Editing a nanobody against a Chloroflexota thioredoxin family protein

The target, a thioredoxin family protein from Chloroflexota: MDTVQVVQIVGAPVACADGVKDVWRDIAGMAQTQLQRRFGSRVRVEYFDLFDPDCPSLPSEARLPVVFVNGHLFSSGGKISIPAIRKHLEIGASPSALSTP

The starting nanobody, numbered sequentially rather than by an antibody scheme: QVQLQESGGGLVEAGGSLRLSCLGSGLTVSRTPMGWFRQAPGKEREFVASIYPGDGSTNYADSVKGRFTISRDNAKNTVYLQMSSLKPEDTAVYYCAGIAPNGLVVWGQGTQVTVSS

Here is the predicted structure of the unmutated complex.
Amino acid sequence: MDTVQVVQIVGAPVACADGVKDVWRDIAGMAQTQLQRRFGSRVRVEYFDLFDPDCPSLPSEARLPVVFVNGHLFSSGGKISIPAIRKHLEIGASPSALSTP
Amino acid sequence: QVQLQESGGGLVEAGGSLRLSCLGSGLTVSRTPMGWFRQAPGKEREFVASIYPGDGSTNYADSVKGRFTISRDNAKNTVYLQMSSLKPEDTAVYYCAGIAPNGLVVWGQGTQVTVSS
Repeated sequence: MDTVQVVQIVGAPVACADGVKDVWRDIAGMAQTQLQRRFGSRVRVEYFDLFDPDCPSLPSEARLPVVFVNGHLFSSGGKISIPAIRKHLEIGASPSALSTP
Repeated sequence: QVQLQESGGGLVEAGGSLRLSCLGSGLTVSRTPMGWFRQAPGKEREFVASIYPGDGSTNYADSVKGRFTISRDNAKNTVYLQMSSLKPEDTAVYYCAGIAPNGLVVWGQGTQVTVSS
């Protein structure tokens, strides 16, 4: 129960017709808010630009955005699903971490 | 059909300099984020430097700040990494990377840089 779970989201700003947009960073901010509301300080959400010095290594043929949970690949490409991440965190916690009423 | 091709690697003495080139095909280097990574034997690939579309802002790993410079030549569709004050710990395969519009991270084949002490 005292293990901090880490969600890492890797993205990049995207050049569009009307400029550079950083949509995946905004989604990571929403994920931080929602997951911390559910799990408190037992969850951290970190966002990395692909080209940040501390960005986690990506798998071969990765498609952004990439999500890791506790260092393991969770998704590559498509939409970032906050509900799916939340469910994974509930299952991946220690067997007694969540007392399901 | 999207390809990145690195060149300019080689053997150099410590303290020396090299310039790496990354030629884009099927991808316009001025309109996509571009960067350099490196991988030493038995280690994970690590970020080195990046350059962004638009204002061309750049970012560097702490281990190379002040020694390496990333730049691009839009007319040649090429990204460069100017490496100076090279150290043996810079020995690695250097990869160019870019991001396709569909989110695919595209890598070049790599170019070997070997810095002898």

All structures and changes in binding described here were predicted by computation, and none was confirmed by measurement.

1. The Y52N, L104R candidate was predicted to bind the target worse than the starting design. In the binder's CDR2, Y52 had rested against target P13 and D49 and hydrogen-bonded to D49, which the shorter asparagine only grazed. In CDR3, arginine lost the leucine's contact with target E61 and brought positive charge near target R63. Either edit could have been costly.

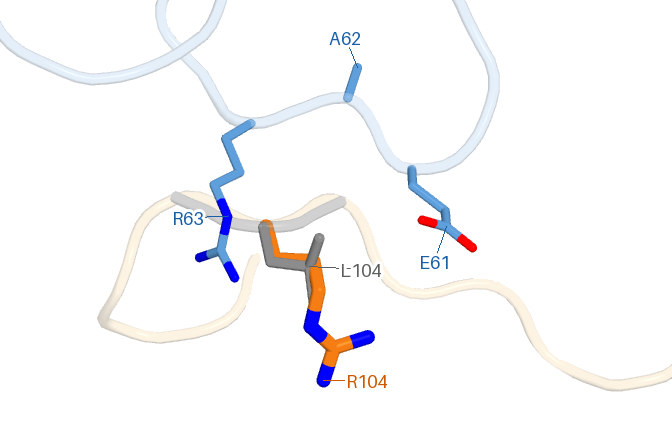
L104R beside target E61, A62 and R63, with the old side chain gray, the new one orange and target residues blue. These views use one predicted model apiece and draw its polar contacts as dashes; the description keeps to bonds found in a majority of the models.

2. Between the starting design and the Y52K, N59W candidate, the better predicted binder was the starting design. Lysine gave up the tyrosine's contacts and lay near the similarly charged target R25. Tryptophan at binder position 59, also in CDR2, found no lasting contact where asparagine had brushed target F51, D52 and P53.

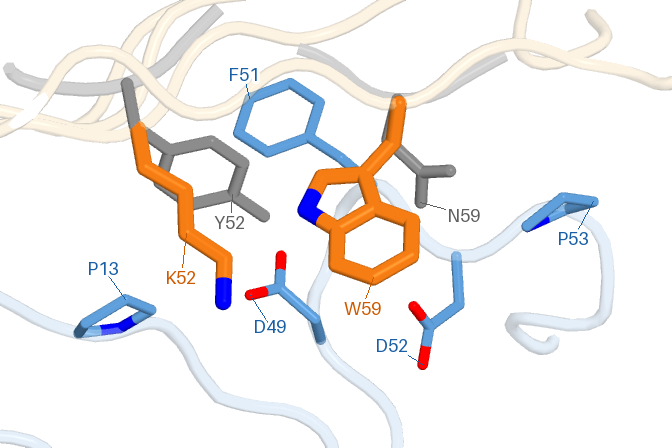
Y52K and N59W with target P13, D49, F51, D52 and P53.

3. With I99L and L104Y, modelled binding dropped. In CDR3, I99 had reached target L50, F51 and L64, but leucine kept only L64, suggesting that branching mattered even between side chains of equal size. Tyrosine at 104 met target R63 but missed E61.

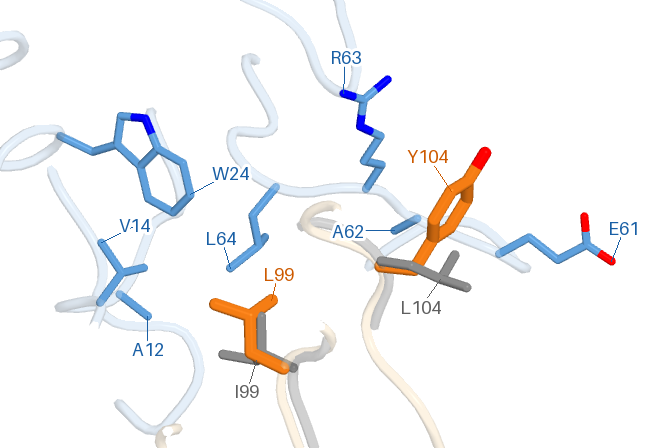
I99L and L104Y with target residues including E61, R63 and L64.

4. The P33E, N102E candidate proved superior to the starting design in predicted binding and became the current lead. In CDR1, glutamate kept the proline's contact with target F51 and added target P13, which binder P53 now touched too. Yet E33 lay near the negative target D49, binder Y52 lost its hold on D49, and CDR3 position 102 lost its hydrogen bond to target R63. Better packing around P13, or attraction between E102 and R63, may have outweighed these costs.

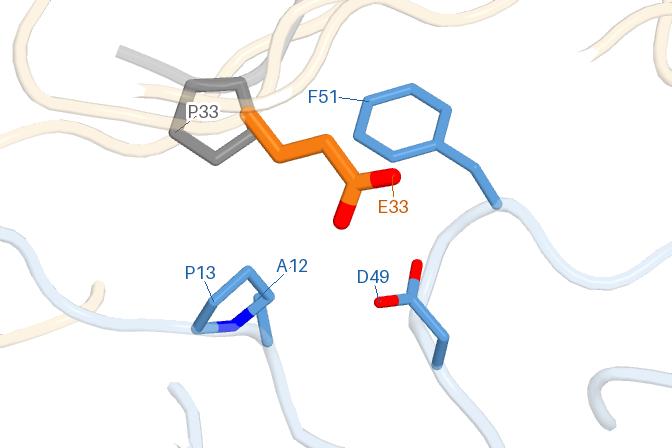
P33E with target A12, P13, D49 and F51.

5. The M34V, L104F candidate was expected to bind worse than the current lead. Binder position 34, in CDR1, only skimmed target F51 with either side chain. Phenylalanine at 104 kept target R63 and lost E61, hinting that a hydrophobic ring was no substitute for leucine's shape.

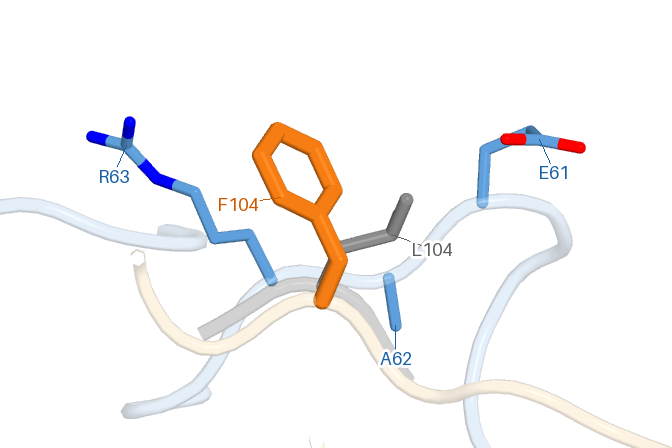
L104F with target E61, A62 and R63.

6. Of the current lead and the E33F, V105E candidate, the lead was by far the better predicted binder. In CDR3, V105 had nestled against target L50, A62 and L64, with a backbone hydrogen bond to A62. Glutamate left L50 and A62, touching target R63 and L64 and bonding to the L64 backbone. F33 spread onto target V14, A15 and V20, and the whole binder shifted. A charge probably suited the valine's nonpolar site poorly, though the ring may also have contributed.

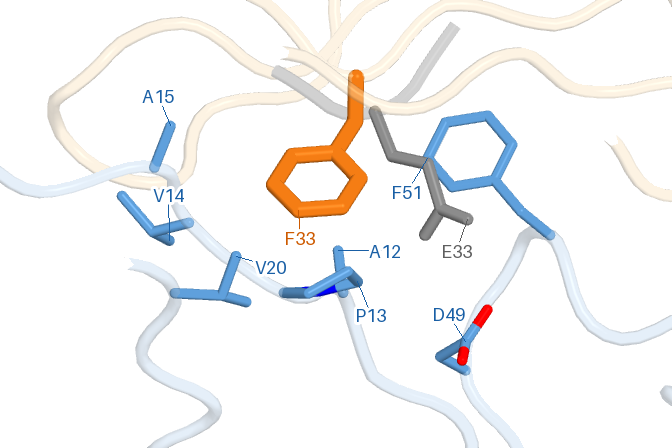
E33F with target residues including P13, V14, A15, V20 and F51.

7. Modelled binding fell with E33A and G103M. Alanine kept target F51 but lost P13, while binder Y52 regained its hydrogen bond to target D49. In CDR3, methionine preserved the glycine's backbone bond to target L64 and added packing against W24 and L64. Since that looked favorable, the loss of E33 was the likelier cause.

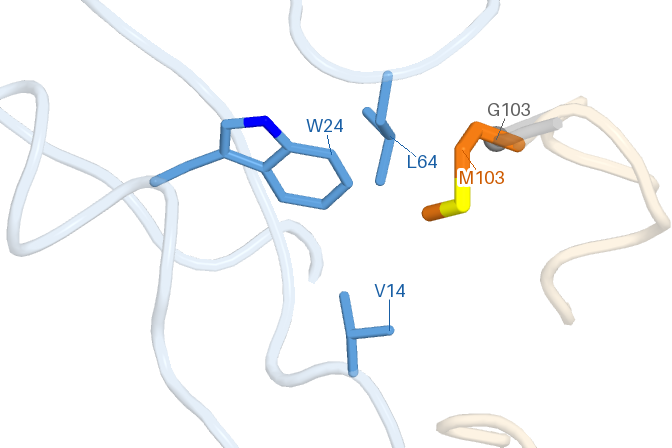
G103M with target V14, W24 and L64.

8. Set against the current lead, the A97L candidate was superior in computed binding and replaced it. Alanine at this CDR3 position had touched only target F51, whereas leucine also reached L50, plausibly filling spare room beside these nonpolar residues. A backbone hydrogen bond formed between binder E102 and target R63, although framework F47 lost contact with target P53.

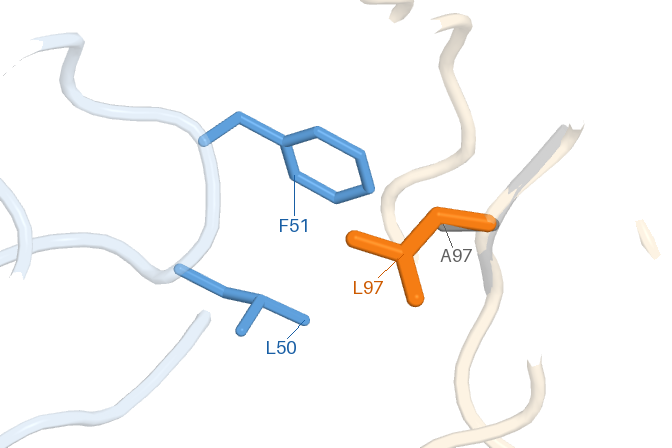
A97L with target L50 and F51.

9. The L104D candidate was predicted to bind far worse. Aspartate still touched target R63 but lost E61, and binder E102's backbone bond to R63 disappeared. This lone edit suggested that leucine's packing along the E61 and R63 side chains was worth more than a charge complementary to the arginine.

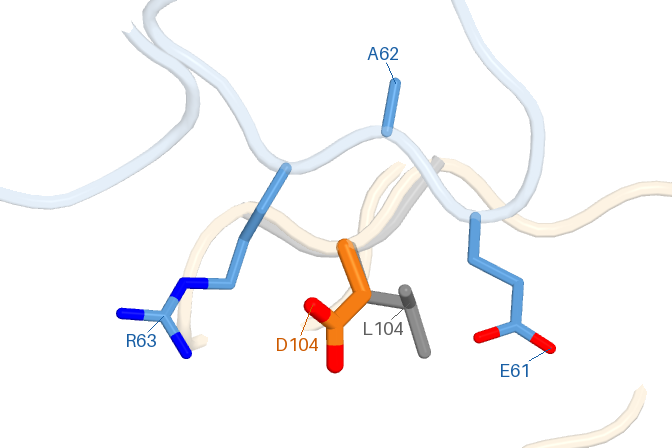
L104D with target E61, A62 and R63.

10. Compared with the E33A, L104Q candidate, the current lead was much the stronger binder in the model. Alanine removed the negative charge near target D49, and binder Y52 again bonded to D49, but this did not rescue the candidate. Glutamine, like every earlier replacement at 104, lost target E61, and the backbone bond from binder E102 to target R63 went too.

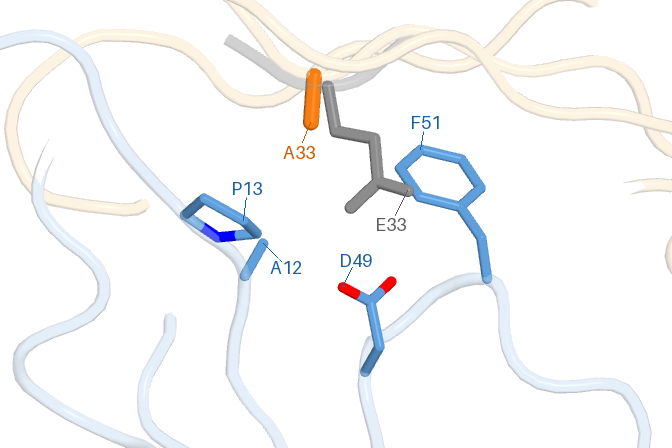
E33A with target A12, P13, D49 and F51.

11. With G35S, predicted binding dropped sharply. This CDR1 position only grazed target F51 before and after, but binder P53 lost target P13 and binder E102 lost its backbone bond to target R63. The local contacts did not explain the result. Perhaps even a small side chain crowded the site.

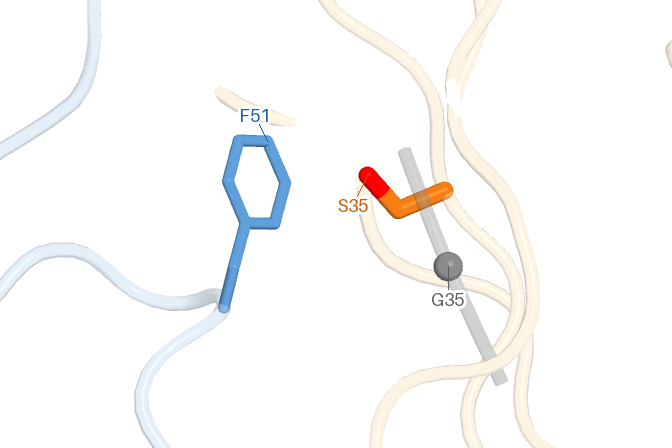
G35S beside target F51.

12. The G54L candidate was indistinguishable from the current lead in predicted binding and was not kept. Where the CDR2 glycine had brushed target V20, leucine lay against A15, G19 and V20. However, binder R31 lost its backbone hydrogen bond to target A15, possibly cancelling the gain.

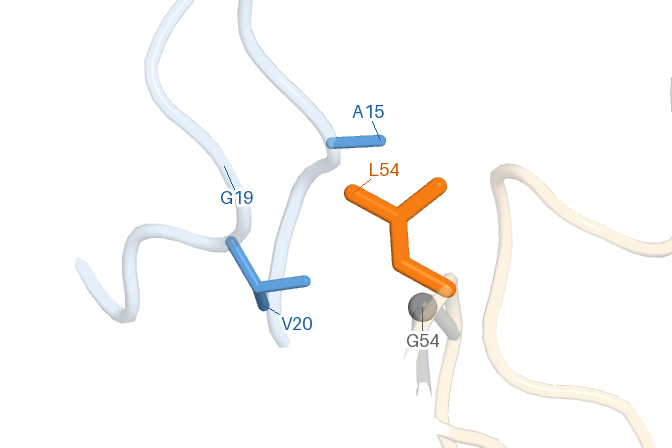
G54L with target A15, G19 and V20.

13. The E33F, E102W candidate was expected to bind much worse. Phenylalanine contacted target A12, P13 and F51, but tryptophan gave up the backbone bond to target R63 and scarcely met R63 or L64. Binder R31, P53 and V105 also lost contacts with target A15, P13 and A62, respectively. The bulky rings may have unsettled both sides of the interface.

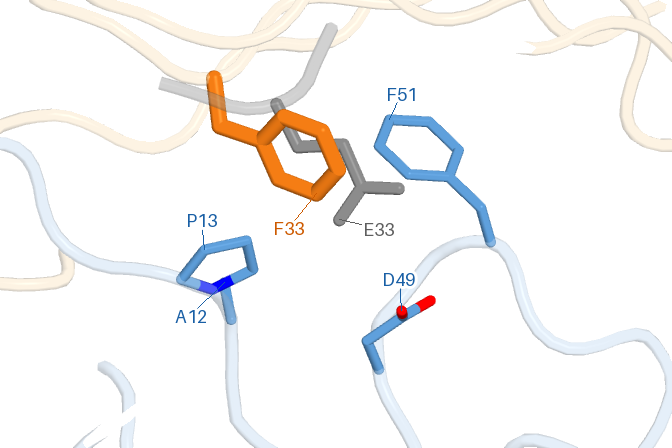
E33F with target A12, P13, D49 and F51.

14. Of the current lead and the P53F candidate, the lead had far better computed binding. The CDR2 proline had sat against target P13 and V20. Phenylalanine kept both and added V14 and A15, while binder E102 lost its backbone bond to target R63. Wider contact thus brought no benefit, perhaps because proline's rigid ring had helped to shape the loop.

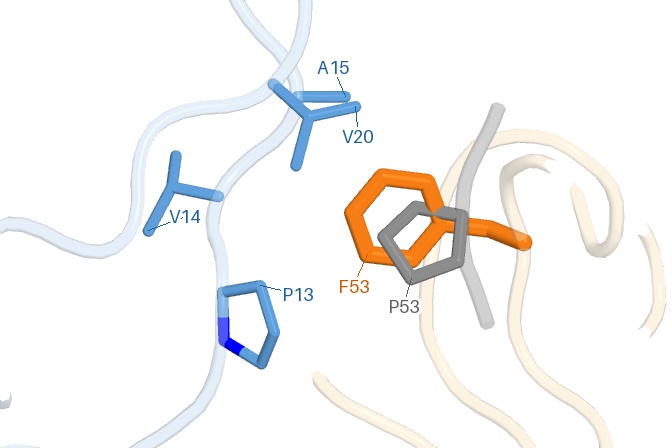
P53F with target P13, V14, A15 and V20.

15. Modelled binding fell steeply with E33T. Threonine kept target F51 and removed the like charge near D49, while binder P53 slipped off target P13. This isolated edit showed that glutamate was preferred despite its apparent repulsion, for reasons the contacts did not fully reveal.

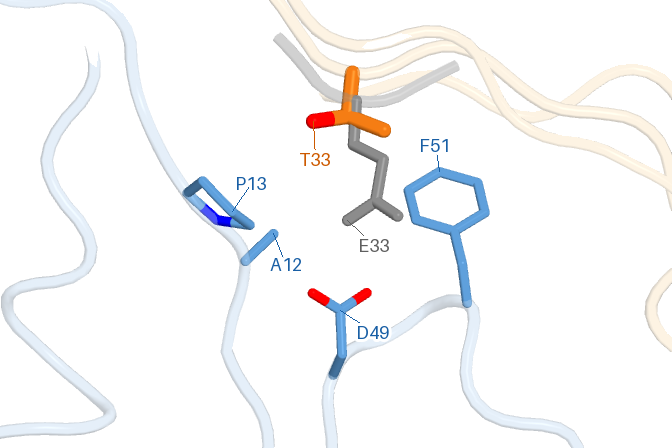
E33T with target A12, P13, D49 and F51.

16. Against the current lead, the P53T, L97F candidate was far inferior in predicted binding. Threonine lost target P13 and V20 and only brushed A15, while phenylalanine kept target F51 but lost L50. The binder settled in a different position, with E33 off target F51 and R31 no longer bonded to target A15. Either edit could have caused the move.

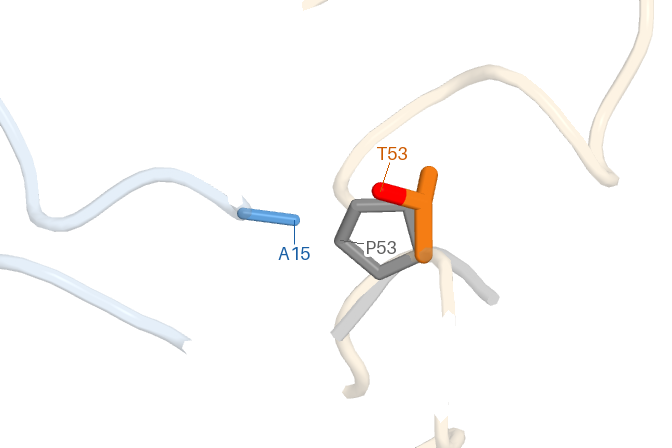
P53T near target A15, with the old binder superimposed on the new pose.

17. The S57T, G103F candidate was predicted to bind better and became the current lead. Binder position 57, in CDR2, made no lasting target contact with either residue. Phenylalanine retained the backbone bond to target L64 and covered the nonpolar V14, W24 and L64, while binder F47 regained target P53. The new hydrophobic packing was the likely source of the gain, although G103F was not tried alone.

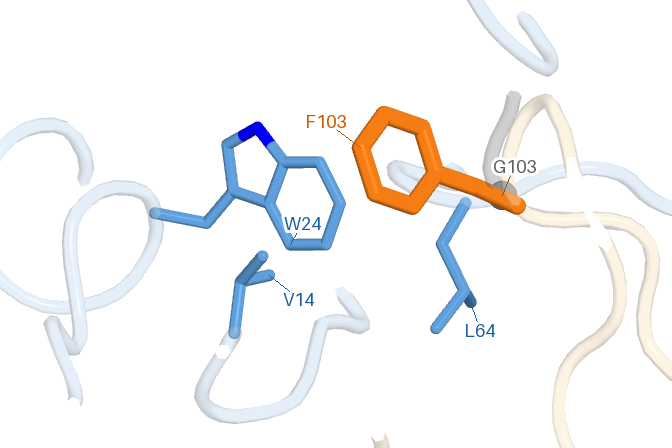
G103F with target V14, W24 and L64.

18. Between the current lead and the E33D, P53K candidate, the model strongly favored the lead. Aspartate kept both the contact with target F51 and the like charge near D49. Lysine touched target P13, V14 and V20 and hydrogen-bonded to the P13 backbone, but binder R31 lost its bond to target A15. The shorter acid or the loss of proline's rigidity may have been responsible.

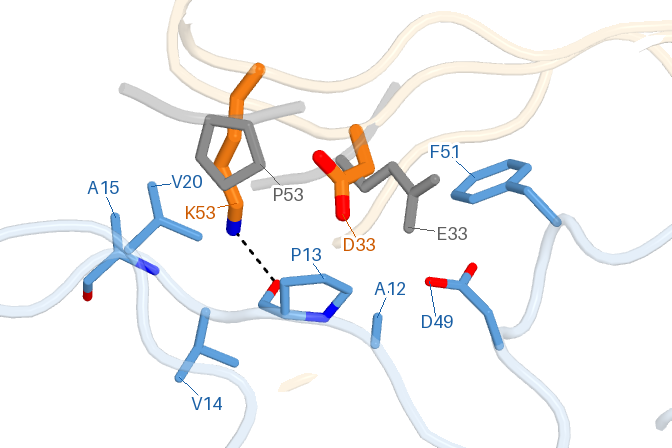
P53K and E33D with target residues including P13, V14, V20, D49 and F51.

19. With R31K and L97F, computed binding dropped greatly. In CDR1, lysine lost the backbone bond to target A15 and made no stable contact. Phenylalanine again missed target L50, and binder E33 again came off target F51. This recurrence suggested that the ring fitted poorly at 97, although both candidates bearing it carried another edit.

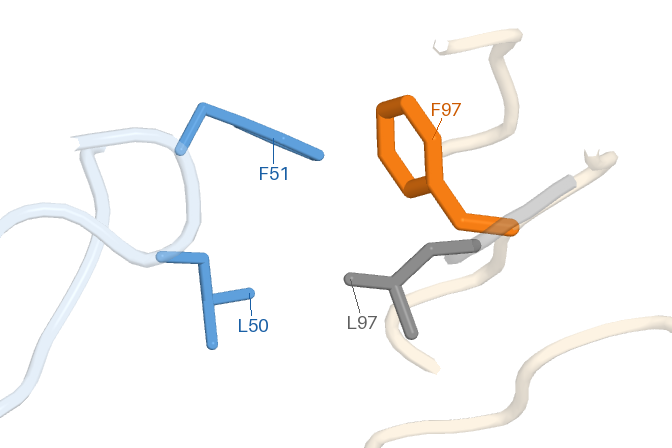
L97F with target L50 and F51.

The best design overall was the candidate from trial 17, carrying P33E, S57T, A97L, N102E and G103F. It was predicted to bind far better than the starting design, with a confidently modelled interface.

Its sequence: QVQLQESGGGLVEAGGSLRLSCLGSGLTVSRTEMGWFRQAPGKEREFVASIYPGDGTTNYADSVKGRFTISRDNAKNTVYLQMSSLKPEDTAVYYCLGIAPEFLVVWGQGTQVTVSS

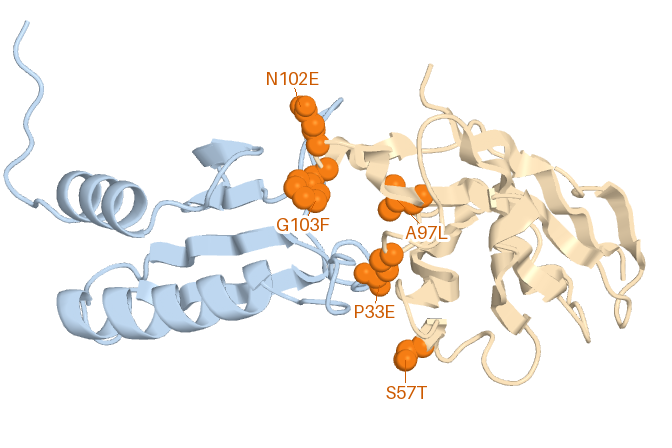
The final complex, with the target pale blue, the binder pale orange and side chains that differ from the start shown as orange spheres.

The predictions favored a close, mostly nonpolar fit around target L50, F51 and L64. Binder F37, F47 and S50 met F51, while branched aliphatic side chains at L97, I99 and V105 covered L50 and its neighbors. Binder F103 extended this surface to target V14 and W24, and the backbones of binder 103 and 105 bonded to target L64 and A62. Leucine was preferred at 104, where it alone spanned target E61 and R63, and binder E102 formed a salt bridge with R63 in the final model.

On the other side, the predictions favored binder Y52 and P53 against target P13, R31 with its backbone bond to target A15, and glutamate at 33 despite the nearby target D49. They argued against replacing L104, E33, P53 or G35, each of which was costly as a lone edit. With less certainty, they also disfavored an aromatic ring at 97 and a charge at 105. Added bulk accompanied better predicted binding where it reached nonpolar target surface while preserving the backbone hydrogen bonds.